Engineer: The target is the MIP18 family-like domain-containing protein from Alphaproteobacteria, with this sequence: MSESTPDKEMPVIDTSPEISKDISGNLADDASVSDAPAESAEQPAASEMSPEMHALTDEIVGALKSVYDPEIPVDIYELGLIYRVEVTDDRDVNIDMTLTAPGCPVAEQMPVWVQDAVSALDGIGDVKVNMVFEPPWEPSRMTDEARVALNMF

The starting minibinder is: GPPSYYLSDYEIEEIYRKAKELLEEKGGIASKVELEIEQEKGRLIFKFRFRSKKPTYYVIFFAYIANFDEKTLEKIIDRIVELYNQ

Here is the predicted structure of the unmutated complex.
Amino acid sequence: MSESTPDKEMPVIDTSPEISKDISGNLADDASVSDAPAESAEQPAASEMSPEMHALTDEIVGALKSVYDPEIPVDIYELGLIYRVEVTDDRDVNIDMTLTAPGCPVAEQMPVWVQDAVSALDGIGDVKVNMVFEPPWEPSRMTDEARVALNMF
Amino acid sequence: GPPSYYLSDYEIEEIYRKAKELLEEKGGIASKVELEIEQEKGRLIFKFRFRSKKPTYYVIFFAYIANFDEKTLEKIIDRIVELYNQ
């Protein structure tokens, strides 16, 4: 019950804008999708996923954060080089990622580093890394922390 | 100053509803796919899990709020429908 952050009650000052409260009228339609009305304790936008899936996600992200671009001293997750991660029930992992530039000299090496980092996690099956170049990477994909770290140049 | 790369709870709920609507329109699978949307440091993280199909897939997409639009959401949903029908 305690939404100590006032995200619901509202007319908080201008948290943000736009879109009035109309979405509450649409929640009813969406609720029918929850598929298990008796389990209706599931949704807000948070937590249909099991704790095991959250933990696995966190481990994969942690592994990705161990891999660094050799020219930019920021890990590839904070650089925004990871576009998609796909995990099967057998814990096989398929990753789409890119590079900061198409002619990067480590284009062949970085996917191997990513594969090795994720494969080292306990219980991971096969790991495949696909290099993709659409959409092209651009600096807006970096986190704010990464951009601050690079301003020293 | 940090850029305004974050969405309100309303905006995330609208994206969630649109995603579920697209799952139903494109694949008839809105009730078969669990979805959670998280926001982190200017990014949206879409986490999908297939509820009743085996093997069960868990698929994460990263999207950047600065570039997020309806076409990006449609591409994500197209991929999820494709995976569900494998």

Analyst: Every structure and binding outcome here comes from computation, not measurement.

Engineer: The first step makes D9E in the binder's first helix, E34K in its first strand and K47L in its second. What happens?

Analyst: Predicted binding is stronger. Binder E34 packs against target E48 and M49, and K47 against target T57, but neither replacement keeps a steady contact. Position 9 has none before or after. The pose shifts, and binder R43 loses a hydrogen bond to the backbone of target E78. Removing an acid beside target E48 may ease repulsion, though no edit can be credited alone. All three are carried forward as the parent.

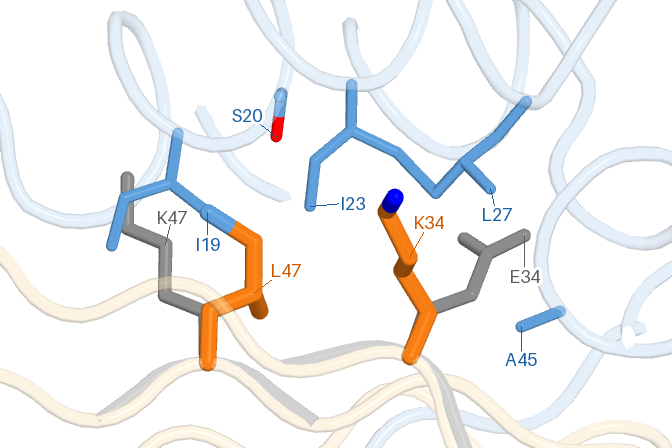
Binder edits K47L and E34K, with old side chains in gray, new ones in orange, and target I19, S20, I23, L27 and A45 in blue. Throughout, dashed lines are the polar contacts of just the one model drawn; the text counts only contacts that most of the models share.

Engineer: What about S31P, in a binder loop?

Analyst: The edit is predicted to be harmless, with no real gain. Neither serine nor proline holds a contact with the target, although the pose moves and binder K41 now rests against target E145. The loop seems to tolerate a stiffer residue. The parent keeps serine.

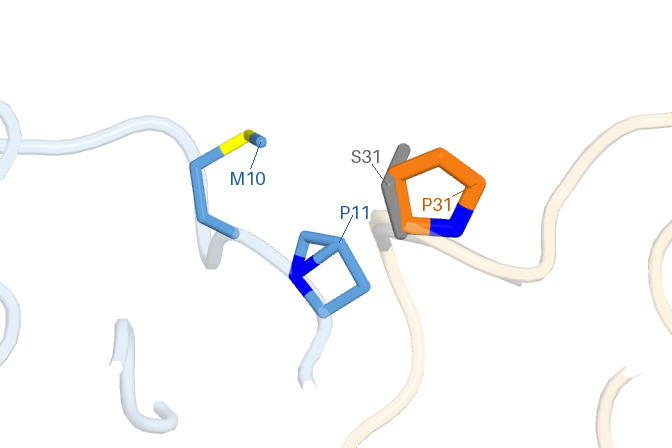
Binder edit S31P, shown with target M10 and P11.

Engineer: And S31M together with R43Q in the second strand and V59E in the third?

Analyst: Predicted binding is reduced. Binder R43 hydrogen-bonds to the backbone of target Y77, whereas glutamine lies against target T143 instead. Binder V59 packs on target R84 and E86. Glutamate there forms a salt bridge with R84 but sits near the like charge of E86, and binder R79 loses its own salt bridge to E86. Position 31 stays out of contact. The lost bonds or the crowded acids could be responsible, and the set is dropped.

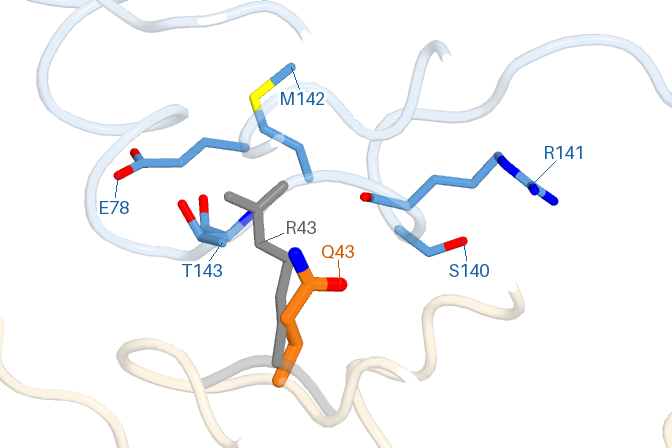
Binder edit R43Q, shown with target E78, S140, R141, M142 and T143.

Engineer: How does the parent take L47S with I60V and A63V, both in the third strand?

Analyst: Predicted binding is weaker, so the parent stands. Binder position 60 keeps its backbone pairing with target V85, position 63 makes no steady contact either way, and S47 only grazes target M49. These contacts don't explain the loss.

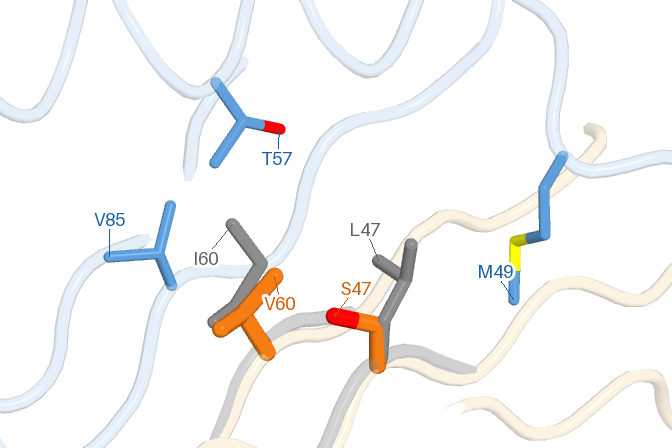
Binder edits I60V and L47S, shown with target M49, T57 and V85.

Engineer: What does L47V do by itself?

Analyst: It leaves predicted binding unchanged. The pose shifts, but neither residue steadily touches the target. Valine is also hydrophobic and suits strands well, which may make it an adequate substitute. Leucine stays.

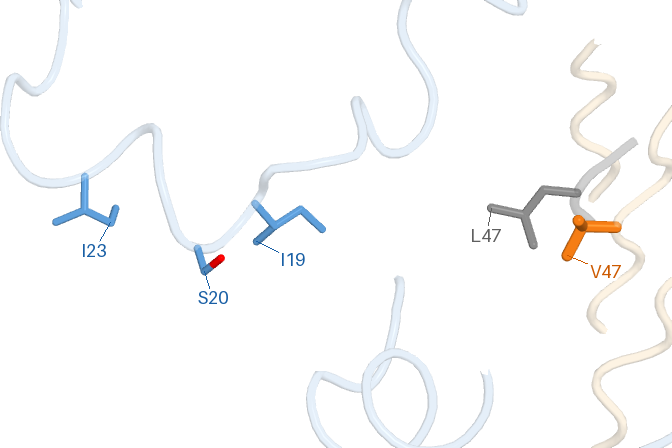
Binder edit L47V, shown with target I19, S20 and I23.

Engineer: Next is F62S, in the binder's third strand.

Analyst: This is predicted to be very harmful. In the parent, F62 pairs its backbone with target Y83 and sets its ring against target Y77 and I82. With serine, no reliable bound arrangement emerges. Serine can offer the same backbone bonds, so the likely loss is the large hydrophobic ring covering that patch. The edit is discarded.

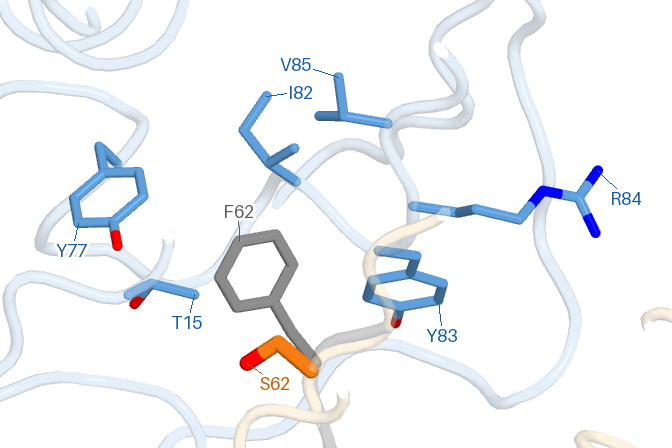
Binder edit F62S, shown with target Y77, I82, Y83, R84 and V85.

Engineer: What follows from K32L in a loop, plus Y58P and Y64I in the third strand?

Analyst: Predicted binding is far weaker, and the binder cannot be placed with confidence. In the parent, Y58 packs against target M49 and V87 and pairs with the V87 backbone. Binder Y64 leans on target R141, while K32 has no steady partner. Proline lacks a backbone amide hydrogen and could break the strand pairing, making Y58P the natural suspect, but it isn't tested alone. None of the edits is kept.

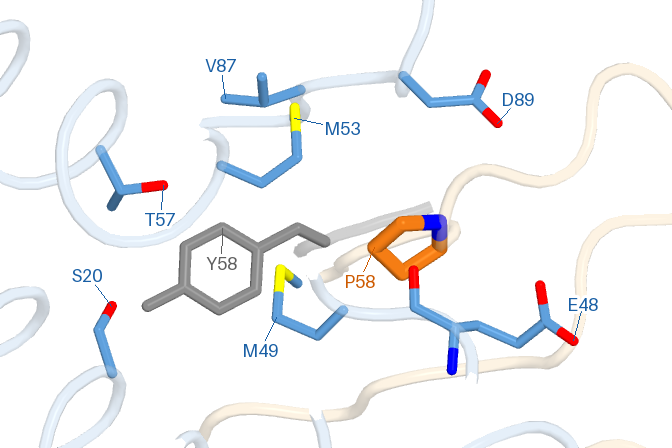
Binder edit Y58P, shown with target M49, M53, T57, V87 and D89.

Engineer: How about K41N, in the loop between the binder's first two strands?

Analyst: It reduces predicted binding. The lysine forms a salt bridge with target E78, while asparagine merely packs against target D144. As the pose shifts, some contacts appear elsewhere, but binder R43 loses its bond to target Y77 and binder T56 its backbone pairing with target D89. A positive charge probably helps seat this loop among the target's acids, and the parent retains it.

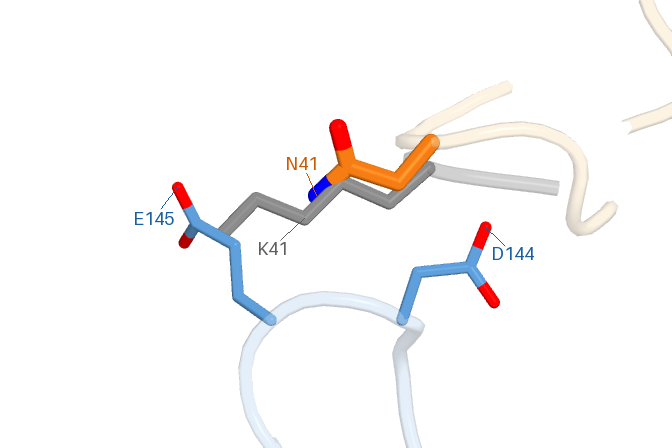
Binder edit K41N, shown with target D144 and E145.

Engineer: Suppose K32E, R43I and L47A go in together.

Analyst: The combination is predicted to be harmful and is set aside. Isoleucine at binder position 43 packs against target Y77, but its side chain cannot supply arginine's hydrogen bond. Binder A47 touches target M49, and position 32 remains free. The pairing of binder T56 with target D89 goes too. Both sets that replace R43 fare worse, which hints that it matters without isolating it.

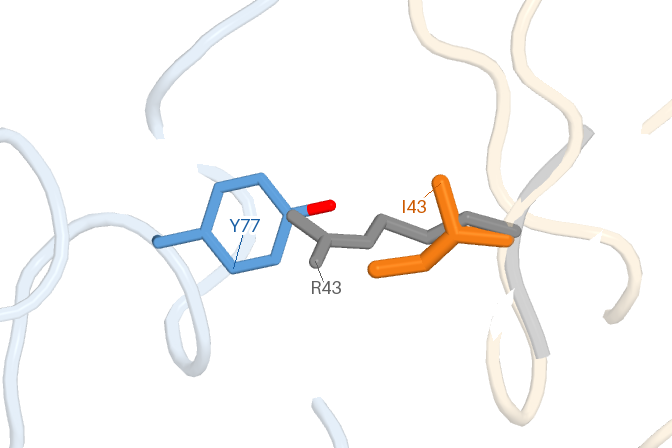
Binder edit R43I, shown with target Y77.

Engineer: And K41I on its own?

Analyst: Predicted binding is sharply reduced, so lysine stays. No dependable pose is found, and isoleucine cannot make the salt bridge to target E78. Both replacements remove the charge, but asparagine is at least polar. A branched hydrophobic residue may suit this acidic neighborhood, or the loop itself, even less.

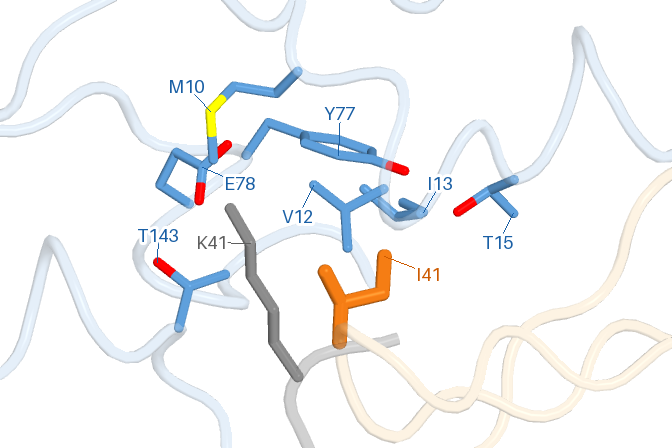
Binder edit K41I, shown with target M10, V12, I13, T15, Y77, E78 and T143.

Engineer: What does I76M do in the binder's second helix?

Analyst: Predicted binding is much stronger, and this becomes the parent. Neither residue makes a steady target contact, so the effect appears indirect. The pose shifts, binder Y16 packs against target I23, and the backbone of binder T56 gains a hydrogen bond to target D89. Flexible methionine might let the helix settle differently against the binder's sheet, but that is only an inference.

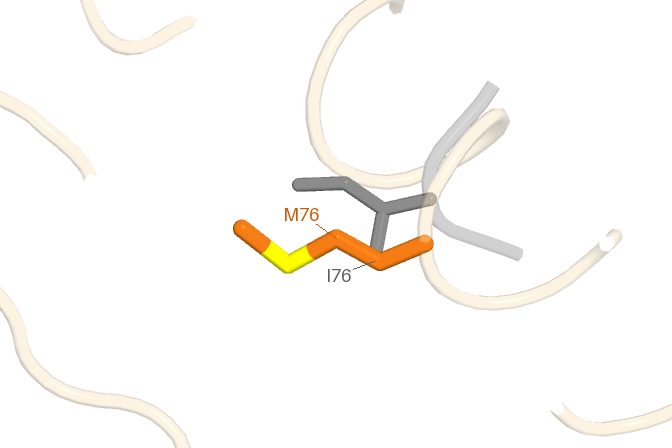
Binder edit I76M, with no target residue near enough to be drawn.

Engineer: What about S31P on this parent?

Analyst: Predicted binding is essentially unchanged, and position 31 again stays off the target. Elsewhere, binder S4 hydrogen-bonds to target D144, binder K41 and R43 meet target T143, and binder Y16 leaves target I23. These exchanges bring no net benefit, so proline isn't adopted.

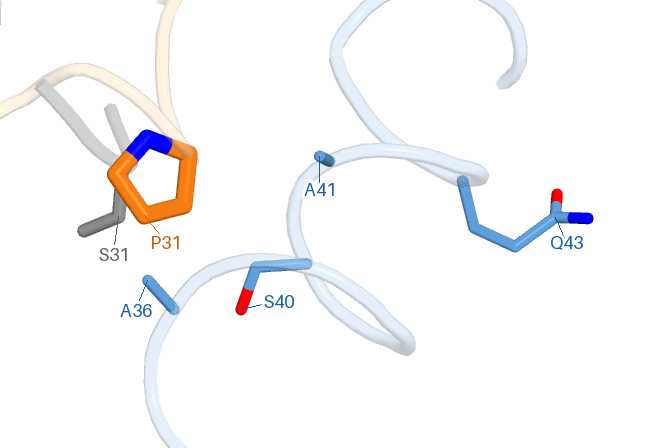
Binder edit S31P, shown with target A36, S40, A41 and Q43.

Engineer: Then S31Y, with E36Q in the first strand and R49Y in the second?

Analyst: Together they are predicted to be strongly harmful. Binder Y31 reaches target L27, position 36 goes from brushing target K21 to brushing I13, S16 and P17, and Y49 packs on target E48 and M49 as arginine does. Meanwhile, binder T56 loses packing and a hydrogen bond at target D89, and binder R79 comes off target R84. New contacts with the target's N-terminal stretch may come at the expense of the main site, though the responsible edit is unclear. The parent is kept.

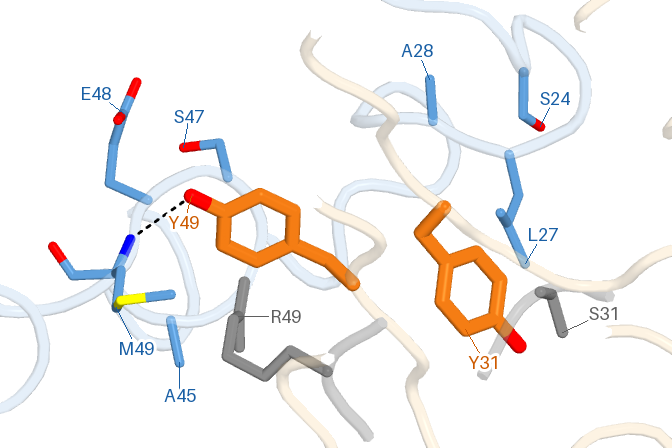
Binder edits R49Y and S31Y, shown with target S24, L27, S47, E48 and M49.

Engineer: How does Y64P fare, in the third strand?

Analyst: It improves predicted binding and is carried forward. Tyrosine packs against target R141, while proline fits against both S140 and R141. The pose adjusts and sheds some packing, including binder F62 on target Y83. Unlike position 58, this one lies beyond the stretch paired with the target's strand, so a compact, rigid ring may fit without breaking that pairing.

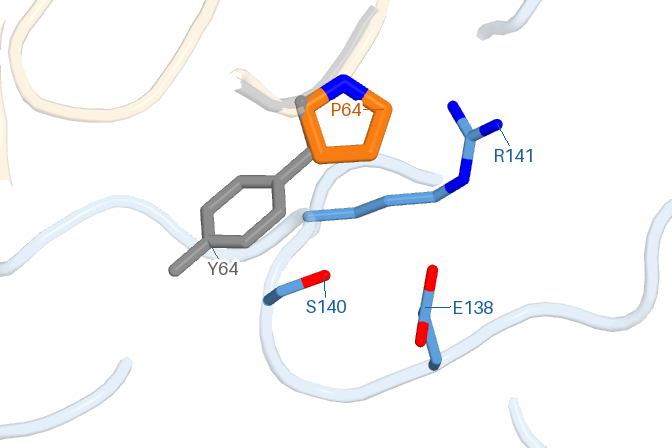
Binder edit Y64P, shown with target E138, S140 and R141.

Engineer: And if that position changes again, with P64N?

Analyst: Predicted binding becomes much weaker. Asparagine still touches target R141 but gives up the packing on S140. Binder F62 loses a backbone hydrogen bond to R141, and binder T56 loses one to target D89. New bonds from binder S4 and N67 don't appear to compensate. Proline's shape and rigidity probably matter more than small size alone, and it stays.

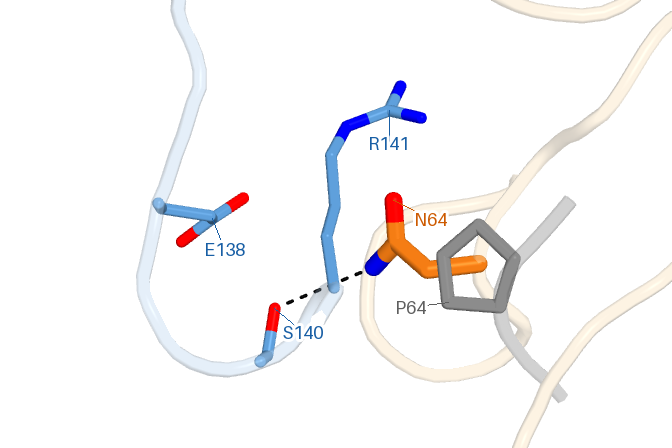
Binder edit P64N, shown with target E138, S140 and R141.

Engineer: What about Y16L, in the binder's first helix?

Analyst: The swap is predicted to be harmless, but no better. Neither residue has a steady target contact here. In the shifted pose, binder K41 bridges to target E78 and binder R43 packs on target Y77, without a net gain. Tyrosine seems dispensable, though the parent keeps it.

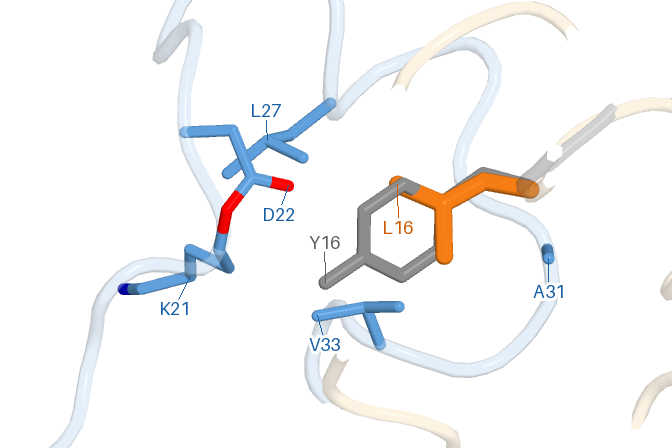
Binder edit Y16L, shown with target K21, D22, L27, A31 and V33.

Engineer: Which design comes out best overall?

Analyst: The one carrying D9E, E34K, K47L, I76M and Y64P. Its predicted binding is far stronger than the starting design's, and its interface is modelled with confidence. Its sequence is: GPPSYYLSEYEIEEIYRKAKELLEEKGGIASKVKLEIEQEKGRLIFLFRFRSKKPTYYVIFFAPIANFDEKTLEKMIDRIVELYNQ

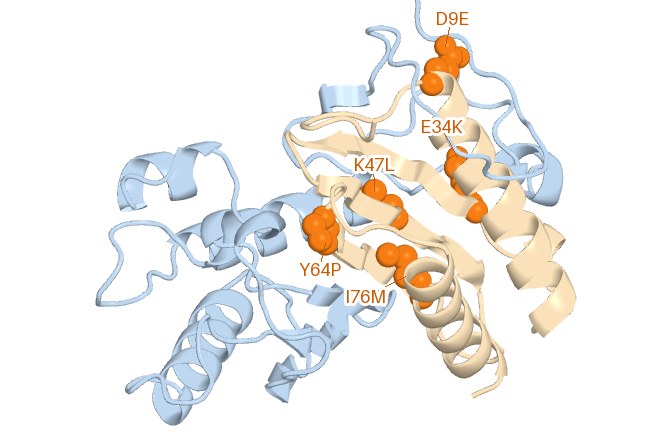
The whole final complex, with the target in pale blue, the binder in pale orange and side chains that differ from the start as orange spheres.

Engineer: So what does this target want from a binder?

Analyst: The predictions favor a strand that pairs with the target's own, joining binder T56, Y58, I60 and F62 to target D89, V87, V85 and Y83. Large hydrophobic side chains accompany that pairing: binder Y58 on target M49 and M53, I60 on target T57 and V85, and F62 on target Y77 and I82. Just beyond, they favor proline at 64 against target S140 and R141.

The neighboring loop does best with lysine at 41, which bridges to target E78 or, in the final design, D144. With less certainty, arginine at 43 is favored for its bonds to the target backbone at Y77, E78 and R141. Methionine is preferred at binder position 76 despite making no steady contact, and leucine or valine serves at 47.

The predictions argue against shrinking F62 to serine, removing the charge at 41 or putting asparagine at 64. From combined edits, they also caution against proline within the paired strand, an acid beside target E86, and contacts with the target's N-terminal stretch that cost the hold on D89.